Scientist: What surface does this nanobody cover on its target, an HMA domain-containing protein from Lactobacillales?

Target: MKQEIFVEGIKCEGCAKGVKEKFESVKGVESVSVDLKSKKVTVNAQSIVDKATFDAVLEGTKYSVVE

Starting nanobody: QVQLVESGGGLVQPGGSLRLSCAASGITSINYTMGWYRQAPGKQRELVARSRHNGGTEYADSVKGRFTISRDNDKSTVYLQMNSLKPEDTAVYYCNIRWFDIDEGEARESWGQGTQVTVSS

This is the structural model for those sequences.
Amino acid sequence: MKQEIFVEGIKCEGCAKGVKEKFESVKGVESVSVDLKSKKVTVNAQSIVDKATFDAVLEGTKYSVVE
Amino acid sequence: QVQLVESGGGLVQPGGSLRLSCAASGITSINYTMGWYRQAPGKQRELVARSRHNGGTEYADSVKGRFTISRDNDKSTVYLQMNSLKPEDTAVYYCNIRWFDIDEGEARESWGQGTQVTVSS
């Protein structure tokens, strides 16, 4: 199952790596890729994960999930 | 186990003000979101305001400019200042806290018991 999630605050490769690592900690997530230009994060998971979960995992960071 | 205690509800006249408080206990994470939701009879619970760990805030369109959320991280407490209250603001207001449980890889949340706000002439 693939989801596209837009994340504000990604400005560099280090930011992209940080977001990828955070999203990979979510239960059921199999792989994550980040497109730095578009701020688009593509998540492959066993099932669709509520966007609120990705928002919660970013808590405490400068990144936030955009609608 | 996280527990939330709400206070500050009551009966006020239209145009009046109330300040809600919600204190969290038992929270072990430093990164959490707290917010207020409300539910009027026969309606779905809706977000009123949210205060993020990083200081970001979100408001429902119907309360923008009238309600202000703030938090005191030292006390694990969130406040909702409600000004220019209208009869349509009448509802039970629920405090919510949400965090990510790293060990389980899942979001967790807890709700308060609710506090009644009634705006009536």

Colleague: It covers helix and loop residues around target S25 to K27 and V49 to T61, including a hydrophobic patch and the acidic D55 and E59. Numbering is sequential along each chain, with no antibody scheme. All structures and binding changes here are computed, and none is confirmed by measurement. Each step edits the best design so far, called the reference.

Scientist: Would you expect R52S with F100N to help the nanobody engage?

Colleague: No, the pair is predicted to hinder engagement, so the reference stays. In CDR2, R52 forms a salt bridge with target D55, while F100 in CDR3 rests on target V26, A56 and V57. The variant cannot be placed reliably, and either edit could be responsible.

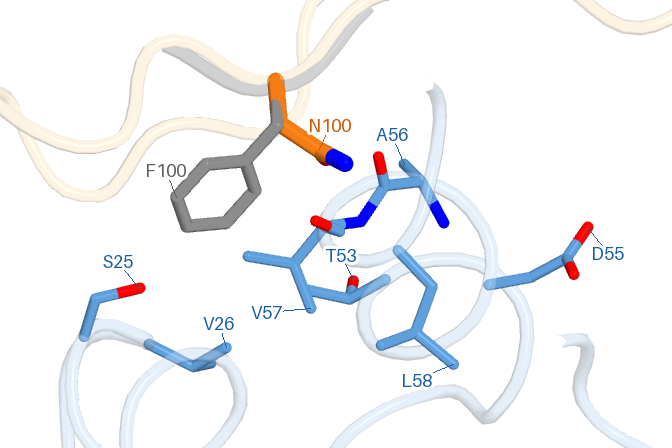
F100N, overlaid on the earlier pose, shows the old side chain in gray, the new in orange and target residues including V26, A56 and V57 in blue. The close-ups each come from a single predicted structure, whose polar contacts are dashed; only those that persist from model to model count as bonds in the text.

Scientist: Does G105R leave binding intact?

Colleague: Yes, and it improves predicted binding, making this the reference. Arginine keeps this CDR3 glycine's backbone hydrogen bond with target K27, lies against V26 and K27, and bonds to the S25 and V26 backbones. That apparently outweighs losses elsewhere, including binder E106's salt bridge to target K27.

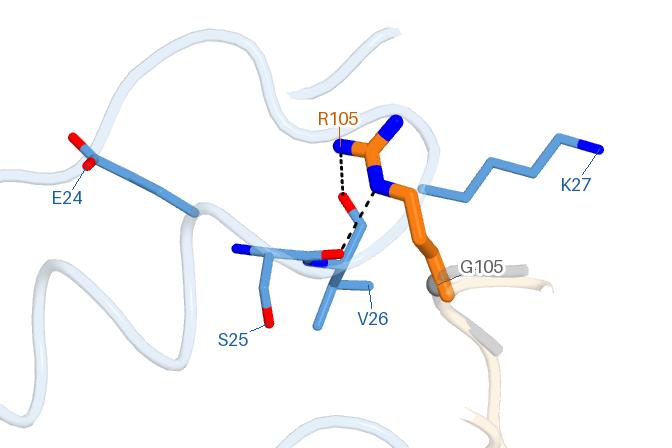
G105R is shown beside target S25, V26 and K27.

Scientist: In what direction would R105S with A107T move binding?

Colleague: Sharply downward in the prediction, so neither is kept. Serine lacks arginine's reach, and threonine adds bulk where binder A107 meets target T53. No dependable pose emerges, and the effects cannot be separated.

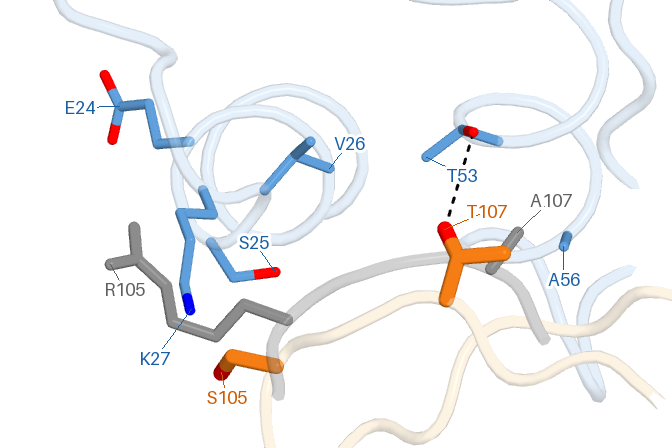
R105S and A107T appear with target V26, K27 and T53.

Scientist: Briefly, what is the expected effect of H53S?

Colleague: It is expected to enhance binding, and joins the reference. This CDR2 position still touches target E59 and bonds to it through the backbone, but serine adds hydrogen bonds to E59 and the G60 backbone. A small hydroxyl probably fits this loop better than a ring.

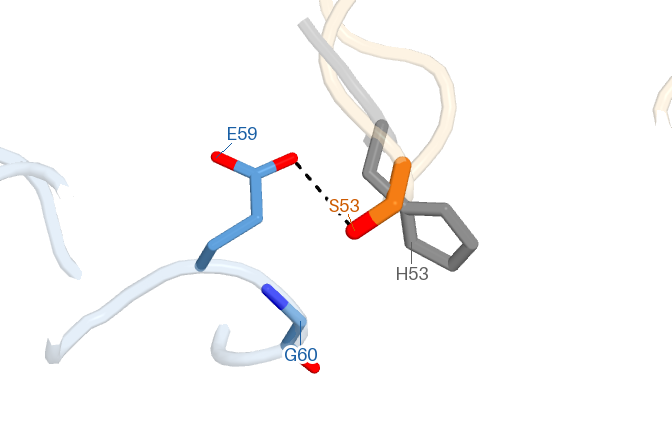
H53S is shown with target E59 and G60.

Scientist: What's the likely effect of E104L?

Colleague: Likely no real change in predicted binding, so the reference stands. Both side chains at this CDR3 position only graze target K27, which may be why losing the charge matters little.

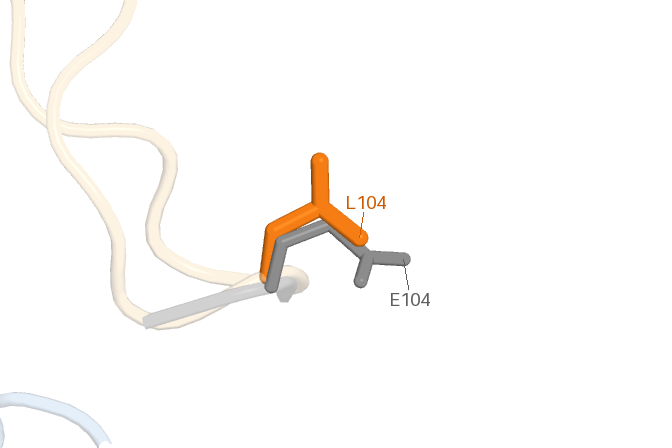
E104L is shown with no target residue near enough to draw.

Scientist: Would you expect T33L with R105S to help?

Colleague: No, they should greatly hinder modelled engagement, and both are dropped. In CDR1, leucine touches target E59 but loses threonine's hydrogen bond. Serine still touches target K27 but gives up arginine's bonds to that stretch. Binder E104 and A107 gain backbone bonds, while R98 loses its salt bridge to target D55.

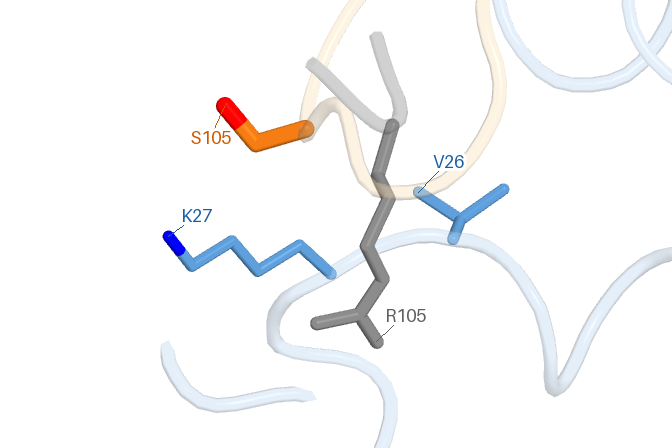
R105S appears near target V26 and K27, with the old binder overlaid on the new pose.

Scientist: Does F100S leave binding intact?

Colleague: No, it severely impairs predicted binding and is discarded. Phenylalanine covers target V26, A56 and V57, whereas the serine variant has no trustworthy placement. A small polar group presumably cannot cover that hydrophobic patch.

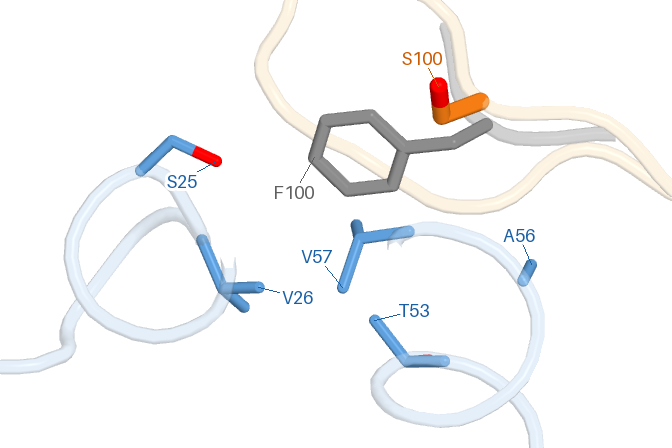
F100S is shown with target V26, A56 and V57.

Scientist: Which way, if any, would R98Y move binding?

Colleague: Downward, by prediction, so R98 stays in CDR3. Arginine lies against target A52 and A56 and pairs with D55. Tyrosine keeps the A56 contact and hydrogen-bonds to D55, but a neutral hydroxyl seems a poorer partner for that acid.

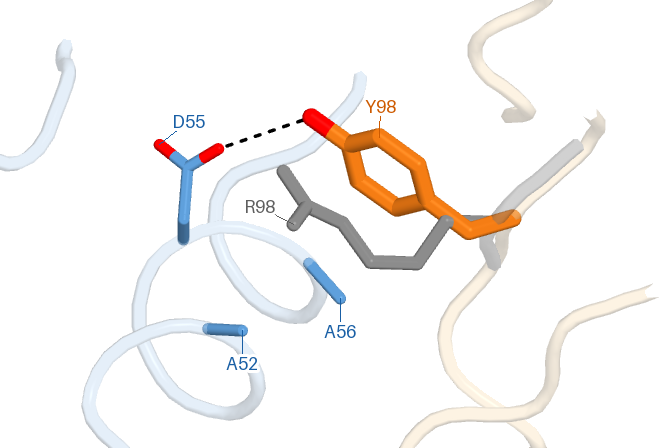
R98Y appears beside target A52, D55 and A56.

Scientist: In short, what should R105F do?

Colleague: It is expected to diminish binding greatly, and is not kept. Its pose is uncertain, but phenylalanine's ring cannot donate arginine's hydrogen bonds to the target S25 and V26 backbones. Bulk alone seems insufficient.

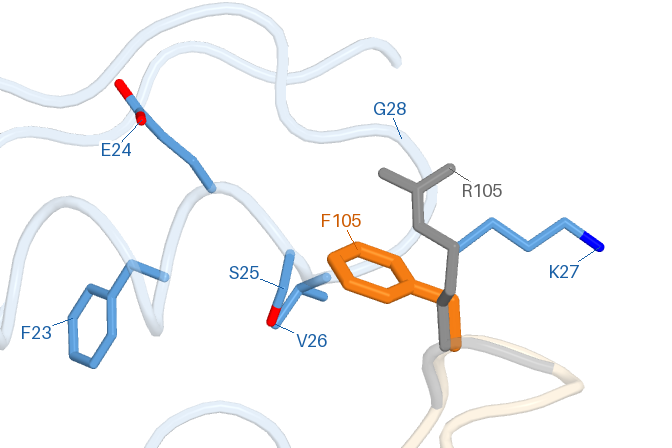
R105F is overlaid on the earlier pose near target S25, V26 and K27.

Scientist: What's the likely effect of N54V with R105K?

Colleague: A large predicted loss, leaving the reference unchanged. In CDR2, valine trades asparagine's bond to the target T61 backbone for contact with G60. Lysine keeps the charge and the target K27 contacts, but loses S25 and V26. Binder S53 also loses contacts, and R98 its salt bridge. Neither edit can be blamed alone.

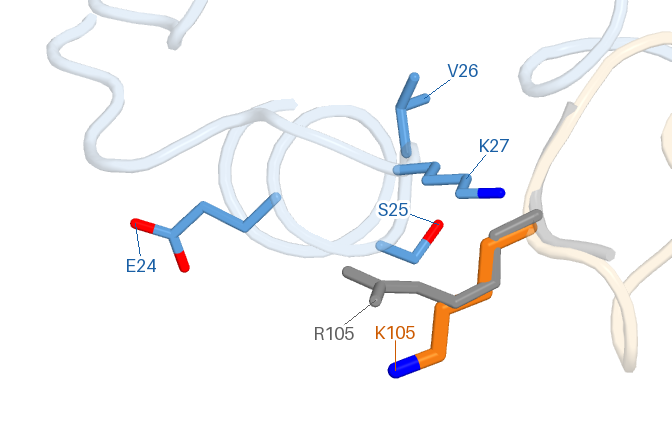
R105K is shown with target S25, V26 and K27.

Scientist: Would you expect D103R with E106Y to help?

Colleague: Yes, they should help predicted engagement, and both enter the reference. In CDR3, E106 merely brushes target T53, whereas tyrosine rests on V49 and T53 and bonds to the D50 backbone. Binder A107 gains a bond to target T53, though R105 loses its bond to target V26. Position 103 makes no lasting contact either way, so tyrosine offers the visible explanation, but this step does not isolate it.

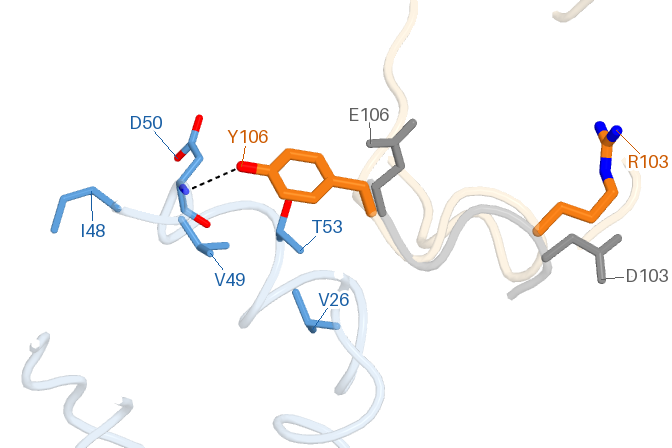
E106Y and D103R appear with target V49, D50 and T53.

Scientist: Does R105T leave binding intact?

Colleague: No, computed binding falls steeply, so arginine stays. Threonine retains the target K27 contacts but loses the S25 backbone bond and the packing against V26. This suggests that arginine's long side chain and hydrogen-bonding tip matter.

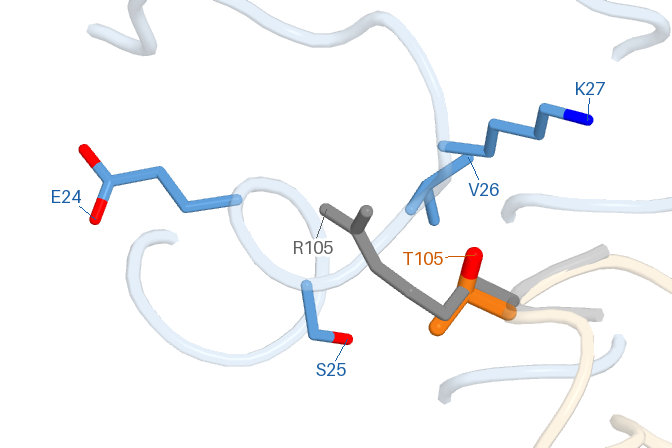
R105T is shown beside target S25, V26 and K27.

Scientist: In what direction would S53H with Y106E move binding?

Colleague: Far downward in the prediction, so neither reversion is kept. Histidine retains only the backbone bond to target E59. Glutamate gives up tyrosine's hold on target V49 and D50 and scarcely reaches T53. Both losses plausibly contribute.

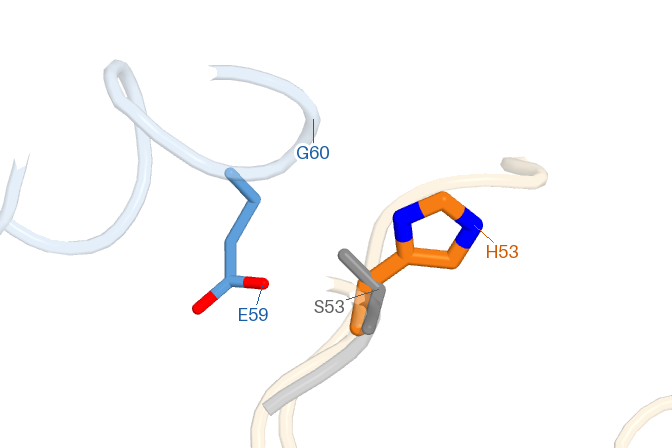
S53H appears with target E59 and G60.

Scientist: For a short answer, what is the expected effect of R52N?

Colleague: It is expected to diminish binding greatly, and the reference stands. R52 now forms salt bridges with both target D55 and E59. The variant has no reliable pose, and shorter, neutral asparagine probably cannot span those acids.

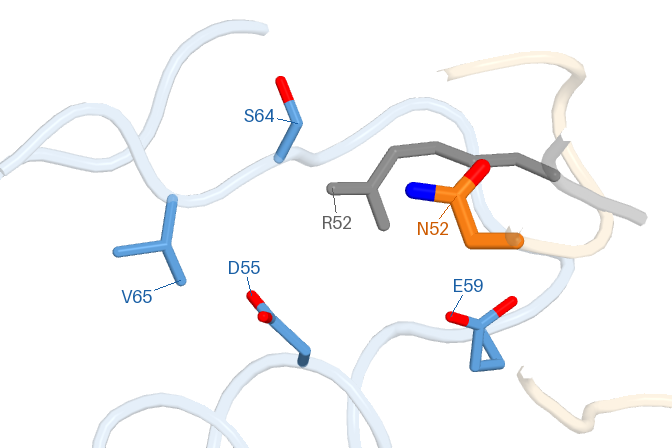
R52N is shown near target D55 and E59.

Scientist: What's the likely effect of E104P?

Colleague: Likely a large loss in modelled binding, so it is dropped. E104 hardly meets target K27 and the variant's placement is unresolved, so contacts don't explain this. Since leucine is tolerated, proline may distort the CDR3 backbone.

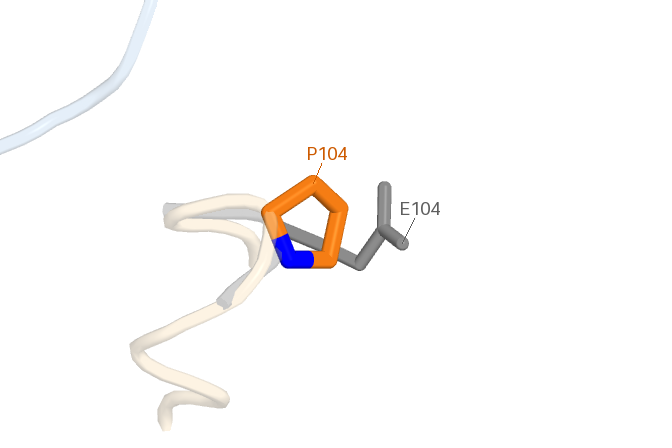
E104P is shown without any nearby target residue.

Scientist: Would you expect Y32H with R98P to help?

Colleague: No, they are predicted to hinder engagement badly, and neither is kept. Y32 in CDR1 only skims target E59, while binder R98 touches target A52 and pairs with D55. Proline removes that charge and may strain the backbone, but there is no credible pose, and the blame cannot be divided.

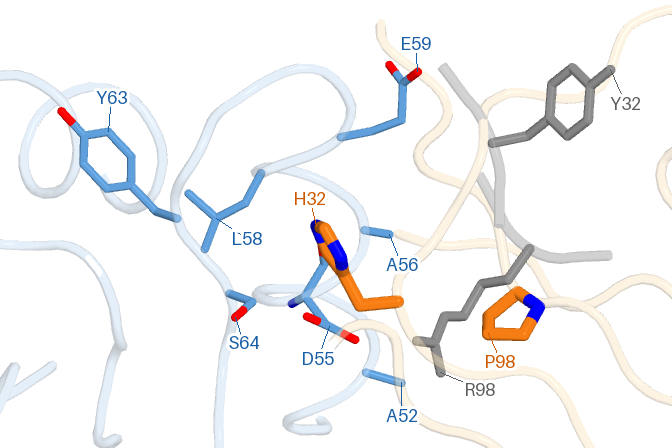
R98P and Y32H appear with target A52, D55 and E59.

Scientist: Does T33A with E104L leave binding intact?

Colleague: Yes, and it improves predicted binding, so both are carried forward. Alanine loses threonine's hydrogen bond to target E59, and position 104 still only grazes target K27, so the contacts don't explain the gain. E104L's earlier neutrality points toward T33A, but that comparison uses a different reference.

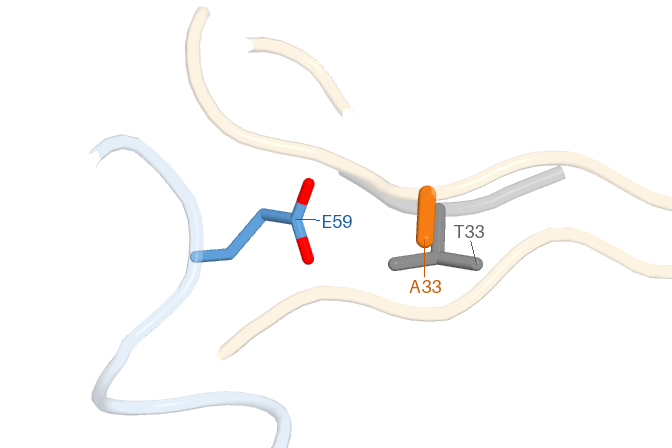
T33A is shown beside target E59.

Scientist: Which design is best overall?

Colleague: The one carrying T33A, H53S, D103R, E104L, G105R and E106Y. It has a confidently modelled interface and is predicted to bind far better than the start.

Final nanobody: QVQLVESGGGLVQPGGSLRLSCAASGITSINYAMGWYRQAPGKQRELVARSRSNGGTEYADSVKGRFTISRDNDKSTVYLQMNSLKPEDTAVYYCNIRWFDIRLRYARESWGQGTQVTVSS

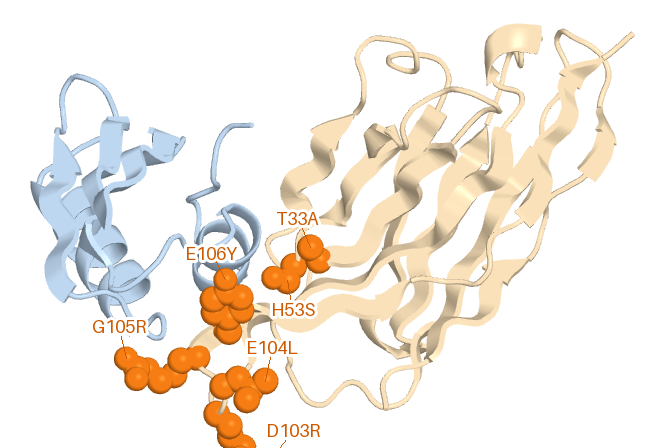
The final complex shows the target in pale blue, the binder in pale orange and side chains that differ from the start as orange spheres.

Scientist: So what does this target want from a binder?

Colleague: The predictions favor arginines at binder positions 52 and 98 facing target D55, with R52 also reaching E59, and phenylalanine at 100 over target V26, A56 and V57. They favor arginine at 105 along target S25 to K27, and small, polar serine at 53 beside target E59 and G60. Tyrosine at 106 appears to suit target V49, D50 and T53, though that evidence comes from paired edits.

They disfavor removing those arginines, putting a small polar residue at 100, or introducing proline at 104, where even a residue with little target contact may set the loop's shape.